# Substitutions in an antibody Fv against an AlpA family regulator

The target, an AlpA family transcriptional regulator from Thioalkalivibrio, possibly a single domain of it: MYNDTDTATPERLLRLRDVLDRTSMSRSAWYALIQRGEAPAPVKVGAAARWPESAVDAWIRRQVES

The starting Fv: VH: QVQLVQSGAEVKKPGSSVKVSCKASGGSINSNAVSWVRQAPGQGLEWMGWILALLDATNYAQKFQGRVIITADESSNTAYMELNSLKSEDTAVYYCAKLVQSPKYTGRYYDYEIKYIWGQGTMVTVSS VL: DIVLTQTPLSLPVSLGDQASISCRSSQSLVNSNGNNYLHWYLQKPGQSPKLLIYKVSNRASGVPDRFSGSGSGTDFTLKISRVEAEDLGVYFCSQAFYDIYITFGAGTKLELK

Backbone model:
Amino acid sequence: MYNDTDTATPERLLRLRDVLDRTSMSRSAWYALIQRGEAPAPVKVGAAARWPESAVDAWIRRQVES
Amino acid sequence: QVQLVQSGAEVKKPGSSVKVSCKASGGSINSNAVSWVRQAPGQGLEWMGWILALLDATNYAQKFQGRVIITADESSNTAYMELNSLKSEDTAVYYCAKLVQSPKYTGRYYDYEIKYIWGQGTMVTVSS
Amino acid sequence: DIVLTQTPLSLPVSLGDQASISCRSSQSLVNSNGNNYLHWYLQKPGQSPKLLIYKVSNRASGVPDRFSGSGSGTDFTLKISRVEAEDLGVYFCSQAFYDIYITFGAGTKLELK
């Protein structure tokens, strides 16, 4: 388990466009994964939906290593 | 700690509409999906649709497409299911169910423990 | 559309028996992008359904270890090693496959002989 010193870069919040680009998922496929609990749900920032970059990258890592 | 409380039973005539509410407490209605599922007397469960309210996304089962409208109101922390053009076959208990994820660390990445929280159900009776 | 076929539809038991309930999917629930998304619920009389097993074999929080799930692809099984009175009710399998639809089996009523 890595400690906090391995995560020097601040957490970023991604918008949907950024998430779909990183994951190469369509919008409908991404939403289907979210609703069944297999992808990170967004957080609310003001009126907007955003995803923590670390959550999206962890999801990608899981896909690559499974 | 998430709880869902639904509106009370309703008796409706054929051709009318019903709108069932599902109020969340202990968590946001927007945090993940809310599904609506019905159960006719003595029958199994039938999924009607889901909403991801923060994403303005809905999806309806083909059987209900055109008759069902699922919405959510963030300010009241409440989801709604409206079913139009009611028929006697729509007599059922209507449930809302909410997905709750809990991250589970596996040493390299996060997995998710999945939990569905169900409302108490709302009986809708359609009779002439 | 994915159809889930449960057998048996009624399962009479005595307390202490082992019980086994089958769920068969019309299509494989495993594809290149996902895992088996087959879940089991118990509905007791007058209550809403409660999740027992998620993703084939994972017990939900608070579910006793006498419940176990297994299977892959199209064939899935729920087992109860020693039936207790609180286990009586209707068991449903469900799937939330890669596409956007959720379906349920017709249910298996676990009841006393």

Antibody residues are marked HC (heavy chain) or LC (light chain) and numbered sequentially along each chain; unmarked residues belong to the target. Every structure and binding outcome here is computed, not measured.

The site centres on the helical stretch from Y31 to R36 and the loop after it. CDR-H2 lies against Y31, P42 and W51, the light chain meets R36 and E38, and CDR-H3 reaches R62 and E65 on another helix. The starting Fv is the first running best.

## Design 1

What happens with L to I at both HC position 55 and HC position 99?

Result: Predicted binding is sharply reduced. In the running best, HC L55 rests on Y31, P42 and W51, and HC L99 on Q35 and R36. Isoleucine branches nearer the backbone and may fit either spot poorly, but no reliable pose emerges to show which.

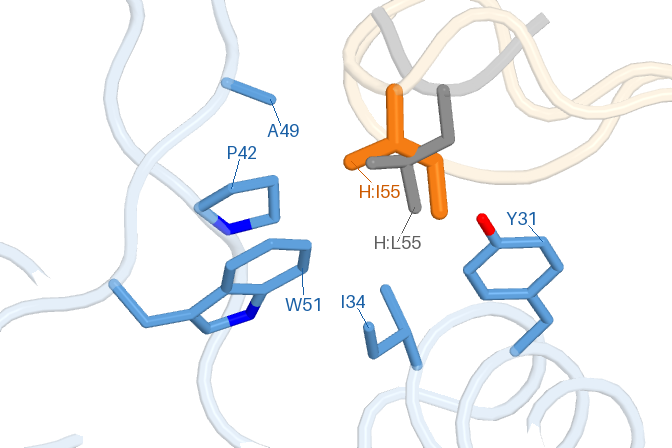
L to I at HC position 55 near Y31, P42 and W51, with the old side chain gray, the new one orange and target residues blue. Throughout, dashed lines are the polar contacts of just the one model drawn; only those that persist from model to model count as bonds in the text.

## Design 2

In CDR-L3, what follows from A to N at LC position 96 and Y to H at LC position 98?

Result: Predicted binding is improved, and this becomes the running best. LC N96 keeps alanine's packing and backbone hydrogen bond with R36. LC H98 only grazes R36, whereas tyrosine lay against it and L33, while LC D99 now meets A32. These contacts do not explain the gain.

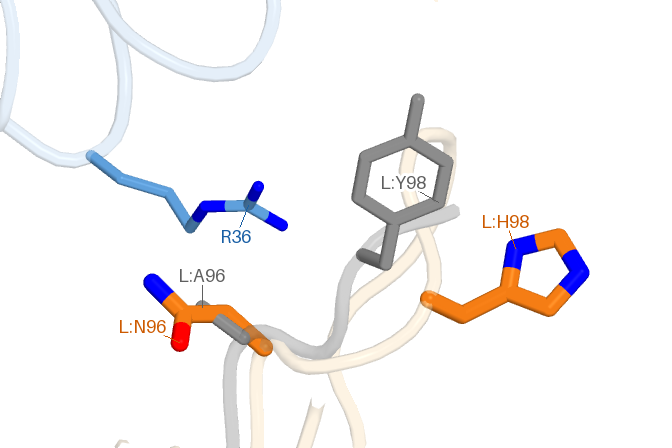
A to N at LC position 96 and Y to H at LC position 98 beside R36, with the old binder laid onto the new pose.

## Design 3

How does L to I at HC position 54 fare alongside F to E at LC position 97?

Result: The pair reduces predicted binding. HC I54 keeps leucine's contacts with P42, K44 and A49 and adds V43. However, LC 97 loses its backbone hydrogen bond to R36, and HC N32 its bond to the I34 backbone. Either loss may matter.

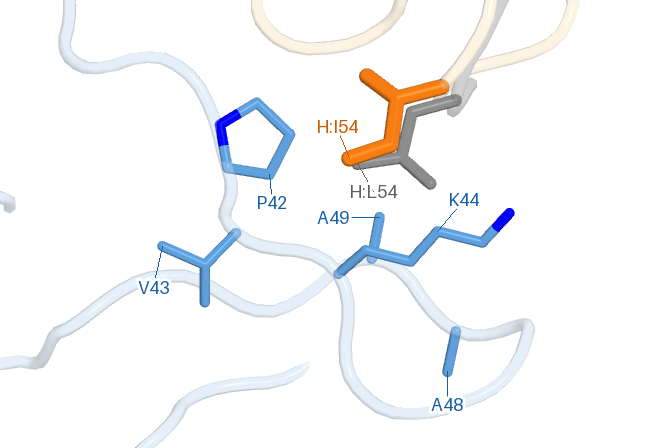
L to I at HC position 54, near P42, V43, K44 and A49.

## Design 4

What about R to Y at HC position 108 with D to R at LC position 99?

Result: Predicted binding is reduced. HC R108 has no stable contact in the running best, and tyrosine merely brushes R61. LC R99 touches A32 as aspartate does, but its positive charge may be unwelcome near R36.

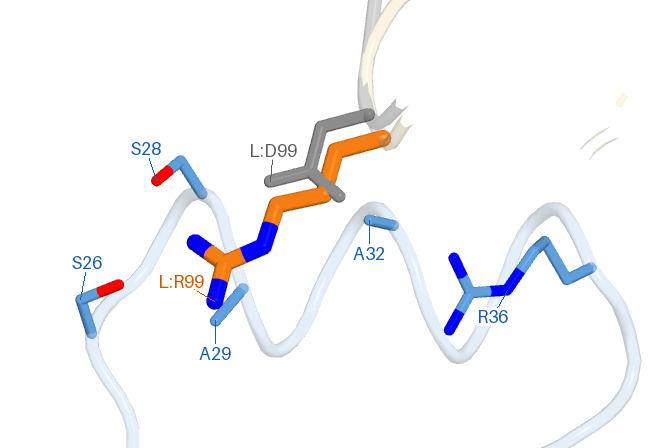
D to R at LC position 99, near A32 and R36.

## Design 5

What does L to I at HC position 54 do when paired with Y to H at LC position 37?

Result: Predicted binding is again reduced. HC I54 keeps leucine's partners. LC H37 still hydrogen-bonds to E38 but leaves R36, and the salt bridge from LC K55 to E38 disappears. As in design 3, HC N32 loses I34, casting suspicion on the shared isoleucine.

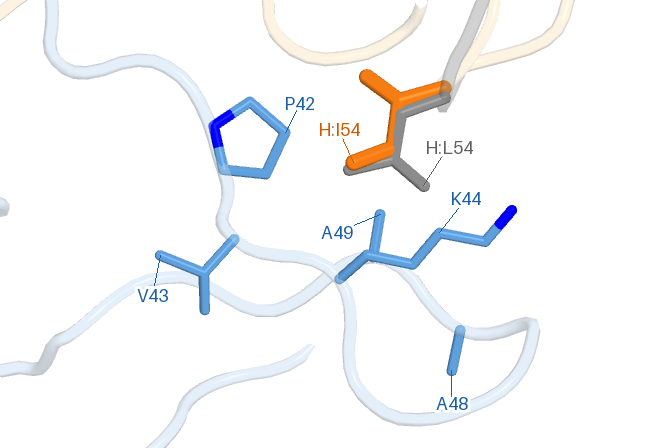
L to I at HC position 54, beside P42, K44 and A49.

## Design 6

What comes of A to Q at HC position 33 and L to P at HC position 99?

Result: Predicted binding is greatly reduced, with no dependable pose. HC A33 sits against Q35, perhaps leaving little room for glutamine. HC L99 only skims I34 through G37, but proline could distort the base of CDR-H3.

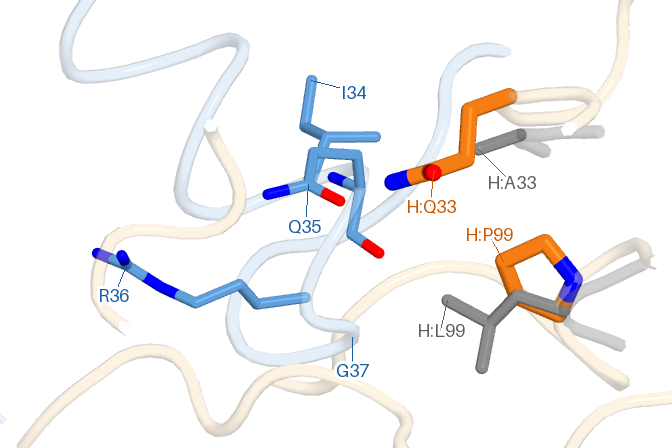
A to Q at HC position 33 and L to P at HC position 99 near Q35 and R36, with the variant laid onto the earlier design's pose.

## Design 7

What is the effect of S to I at HC position 31, in CDR-H1?

Result: This lone substitution reduces predicted binding. Serine lightly touches A41 and P42, whereas isoleucine presses on P42 and K44. The pose shifts, and HC A33 and HC W50 stop packing against Q35. Bulk at this edge seems to displace more valuable contacts.

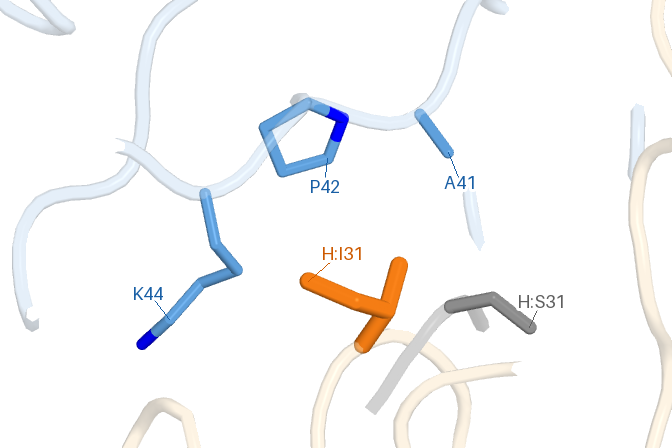
S to I at HC position 31, near A41, P42 and K44.

## Design 8

How do L to G at HC position 52 and Y to L at HC position 112 play out?

Result: Predicted binding is steeply reduced, and the pose is uncertain. Glycine removes the side chain covering Y31, I34 and Q35, a plausible cause. HC Y112 only grazes G37, A39 and R62, though its ring might support the loop.

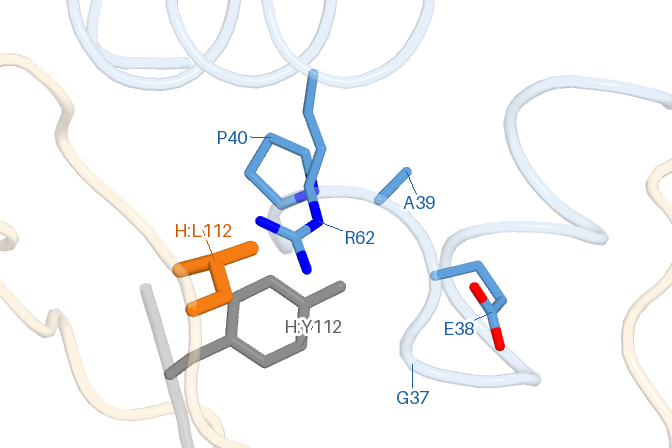
Y to L at HC position 112, near G37, A39 and R62.

## Design 9

What happens with L to V at HC position 55 and K to Q at LC position 55?

Result: Together they reduce predicted binding. The shorter HC V55 retains Y31 and W51 but misses P42. Neutral LC Q55 cannot form lysine's salt bridge with E38. Both losses could contribute.

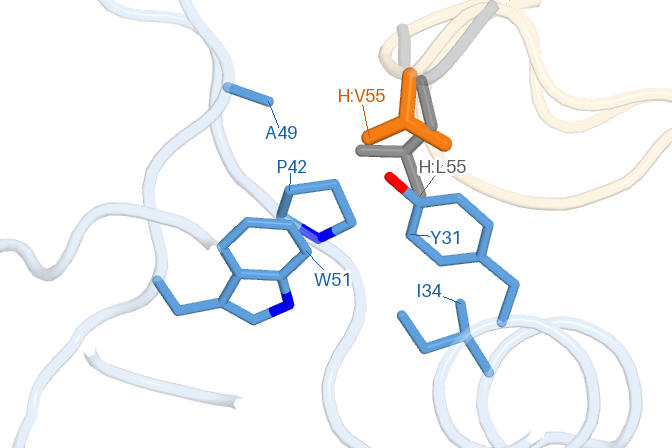
L to V at HC position 55, near Y31, P42 and W51.

## Design 10

And L to R at HC position 55, with Y to F at HC position 110?

Result: Predicted binding is heavily reduced, and no trustworthy pose is found. Arginine would bring charge into the largely nonpolar patch of Y31, P42 and W51. HC Y110 contacts A55 and A58 and bonds to R62 through its backbone, which phenylalanine could also do, so arginine is the likelier cause.

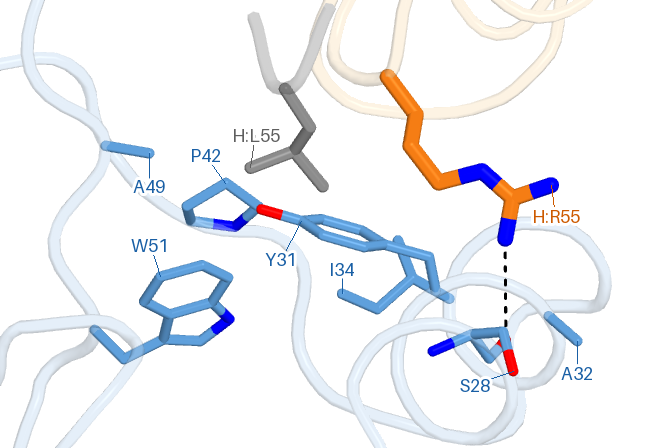
L to R at HC position 55, among Y31, P42 and W51.

## Design 11

What follows from Y to L at LC position 37 and F to D at LC position 97?

Result: Predicted binding is improved, giving a new running best. LC L37 still covers R36 and E38, without tyrosine's hydrogen bond to E38. LC D97 loses the backbone bond to R36. Its negative charge may suit that arginine, but glutamate here brings no gain in design 3, so the cause stays open.

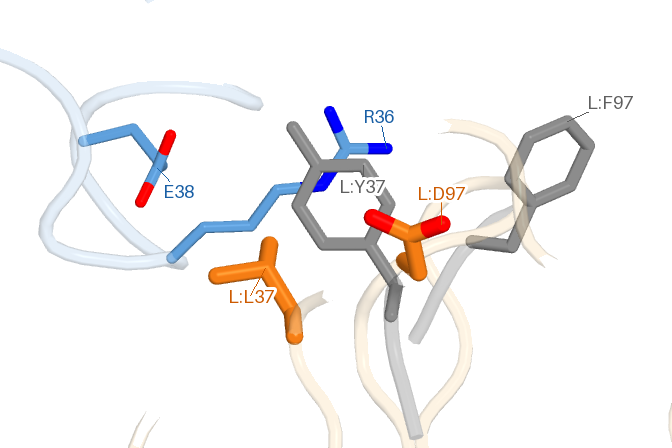
Y to L at LC position 37 and F to D at LC position 97, near R36 and E38.

## Design 12

How does N to R at LC position 96 fare with D to F at LC position 97?

Result: Predicted binding is reduced. LC R96 keeps asparagine's bonds to Q35 and R36 and adds one to the Q35 backbone, while LC F97 regains its backbone bond to R36. Yet LC L37 slips off R36. More positive charge near that arginine may outweigh the added bonds.

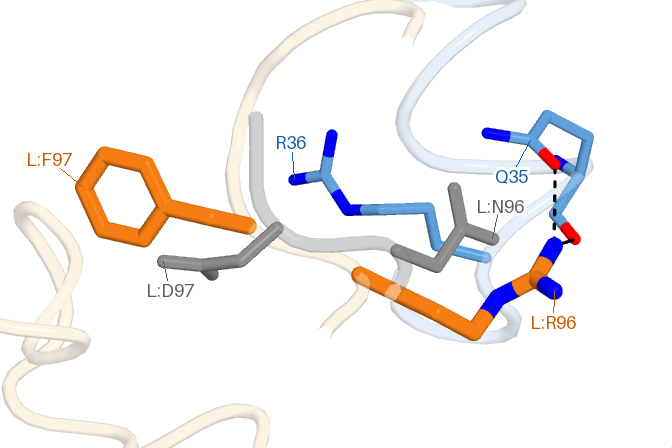
N to R at LC position 96 and D to F at LC position 97, near Q35 and R36.

## Design 13

What does N to F at LC position 31, in CDR-L1, do?

Result: This substitution alone improves predicted binding and is carried forward. Asparagine hardly reaches E38, whereas the larger ring lies against it. HC P103 and HC Y110 also engage Y2 near the target's N-terminus, so some benefit may be indirect.

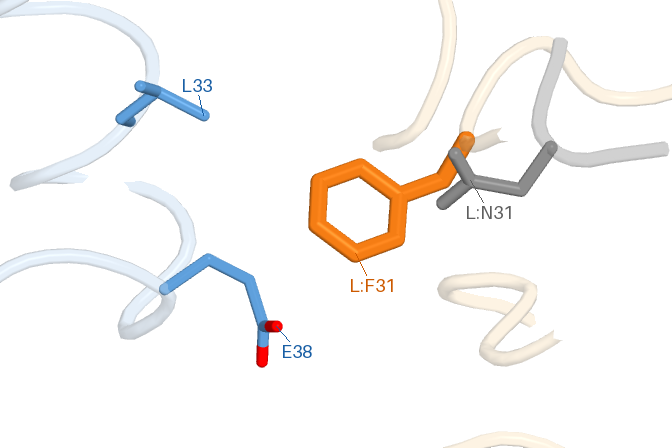
N to F at LC position 31, near L33 and E38.

## Design 14

What comes of L to I at HC position 99 and I to H at HC position 114?

Result: Predicted binding is reduced. HC 99 trades Q35 for G37. HC H114 hydrogen-bonds to E38 and the G37 backbone, where isoleucine only skims G37, but HC Y110 loses its bond to Y2. Isoleucine at HC 99 also features in design 1, making it a suspect.

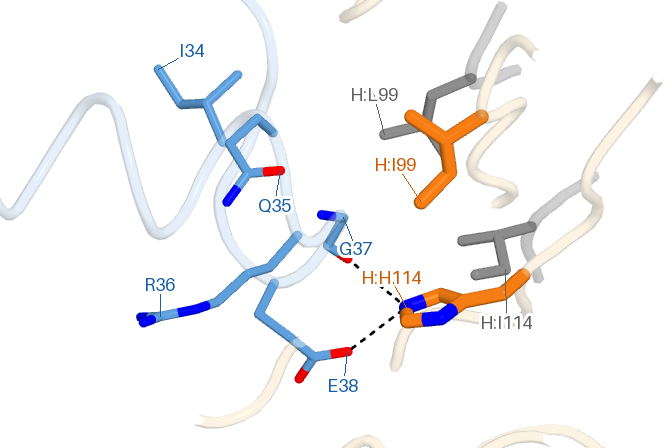
L to I at HC position 99 and I to H at HC position 114, near Q35, G37 and E38.

## Design 15

What about W to L at HC position 50 and Y to N at HC position 105?

Result: Predicted binding is strongly reduced. HC L50 still touches Q35, but neighbouring HC L52 loses Y31 and Q35, suggesting that tryptophan braces it. HC N105 also gives up tyrosine's contact with D4.

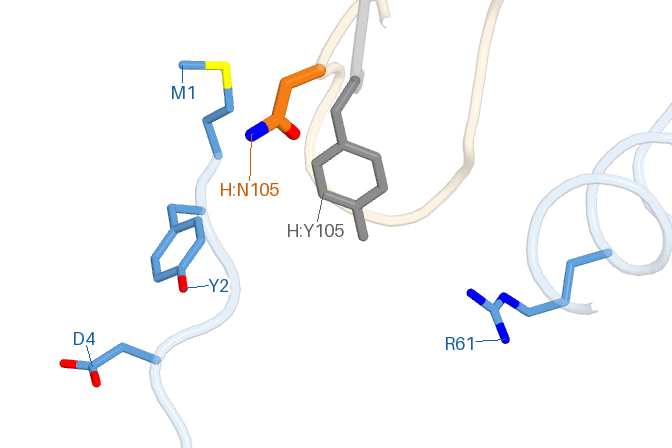
Y to N at HC position 105, near Y2 and D4.

## Design 16

How do W to F at HC position 50 and N to Y at LC position 96 compare with the running best?

Result: They leave predicted binding much reduced. HC F50 keeps contact with Q35, but HC L52 again loses it. LC Y96 lies against Q35 and R36 without asparagine's hydrogen bonds. Either substitution could loosen the hold on this helix.

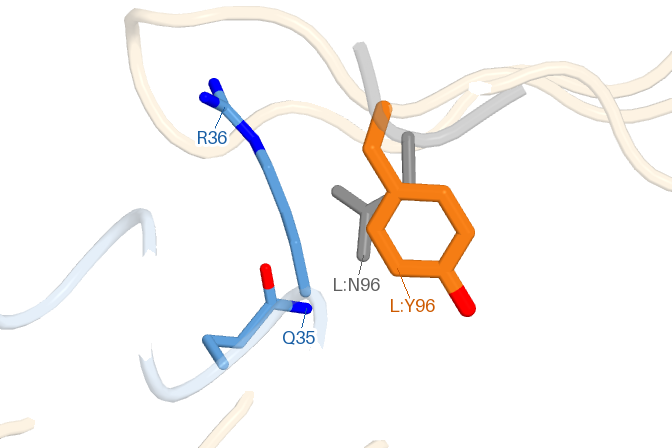
N to Y at LC position 96, beside Q35 and R36.

## Design 17

What happens with L to I at HC position 52 and V to E at HC position 100?

Result: Predicted binding is improved, and both are kept. HC I52 holds I34 and Q35 but releases Y31, and neither residue at HC 100 makes lasting target contact. Elsewhere, HC S31 and HC R108 gain hydrogen bonds to the backbones of P42 and E65. The benefit may be indirect and cannot be assigned to either substitution.

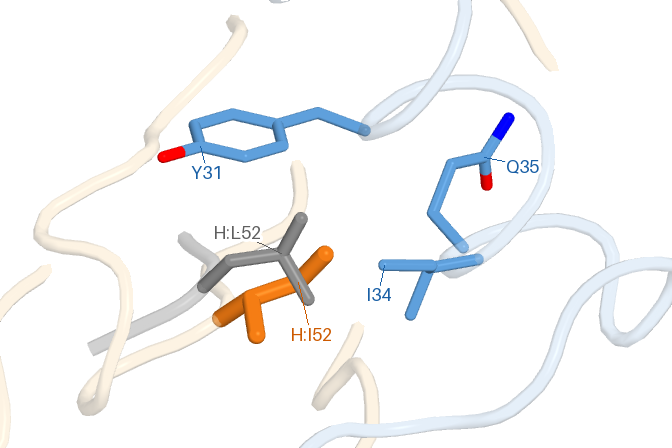
L to I at HC position 52, near Y31, I34 and Q35.

## What this target wants

Design 17 is the overall best, combining the substitutions of designs 2, 11, 13 and 17. Its predicted binding is greatly improved over the start, with a confidently modelled interface.

Its sequence: VH: QVQLVQSGAEVKKPGSSVKVSCKASGGSINSNAVSWVRQAPGQGLEWMGWIIALLDATNYAQKFQGRVIITADESSNTAYMELNSLKSEDTAVYYCAKLEQSPKYTGRYYDYEIKYIWGQGTMVTVSS VL: DIVLTQTPLSLPVSLGDQASISCRSSQSLVFSNGNNLLHWYLQKPGQSPKLLIYKVSNRASGVPDRFSGSGSGTDFTLKISRVEAEDLGVYFCSQNDHDIYITFGAGTKLELK

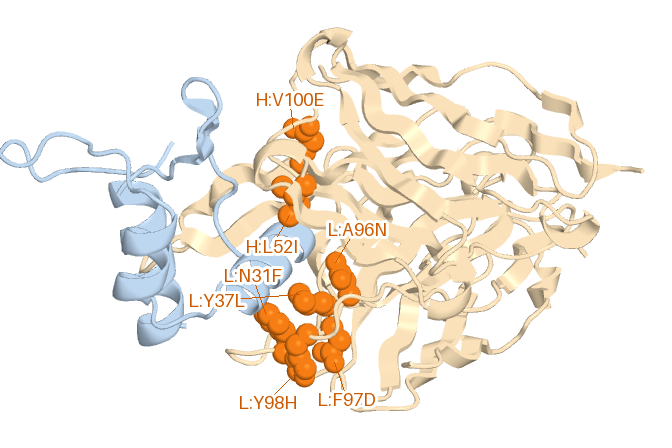
The final complex, with the target pale blue, the binder pale orange and side chains that differ from the start as orange spheres.

The predictions favor a nonpolar CDR-H2: tryptophan at HC 50 against Q35, an aliphatic side chain at HC 52 over I34 and Q35, and leucines at HC 54 and HC 55 around P42. Nearby, they favor small residues at HC 31 and HC 33 and leucine at HC 99. Most of these preferences are inferred from paired substitutions.

Around R36, the favored design places hydrogen-bonding asparagine at LC 96, aspartates at LC 97 and LC 99, leucine at LC 37 and phenylalanine at LC 31, which finally rests on L33 and R36. Salt bridges join LC K55 to E38, HC E74 to K44, HC D111 to R62 and HC R108 to E65, while CDR-H3 also covers the N-terminus.

The predictions argue against bulk at HC 31 and, more tentatively, against shrinking HC W50, glycine at HC 52, charge at HC 55, proline at HC 99 and arginine in CDR-L3. They do not reward added contacts for their own sake, especially when the hold on Q35 and R36 loosens.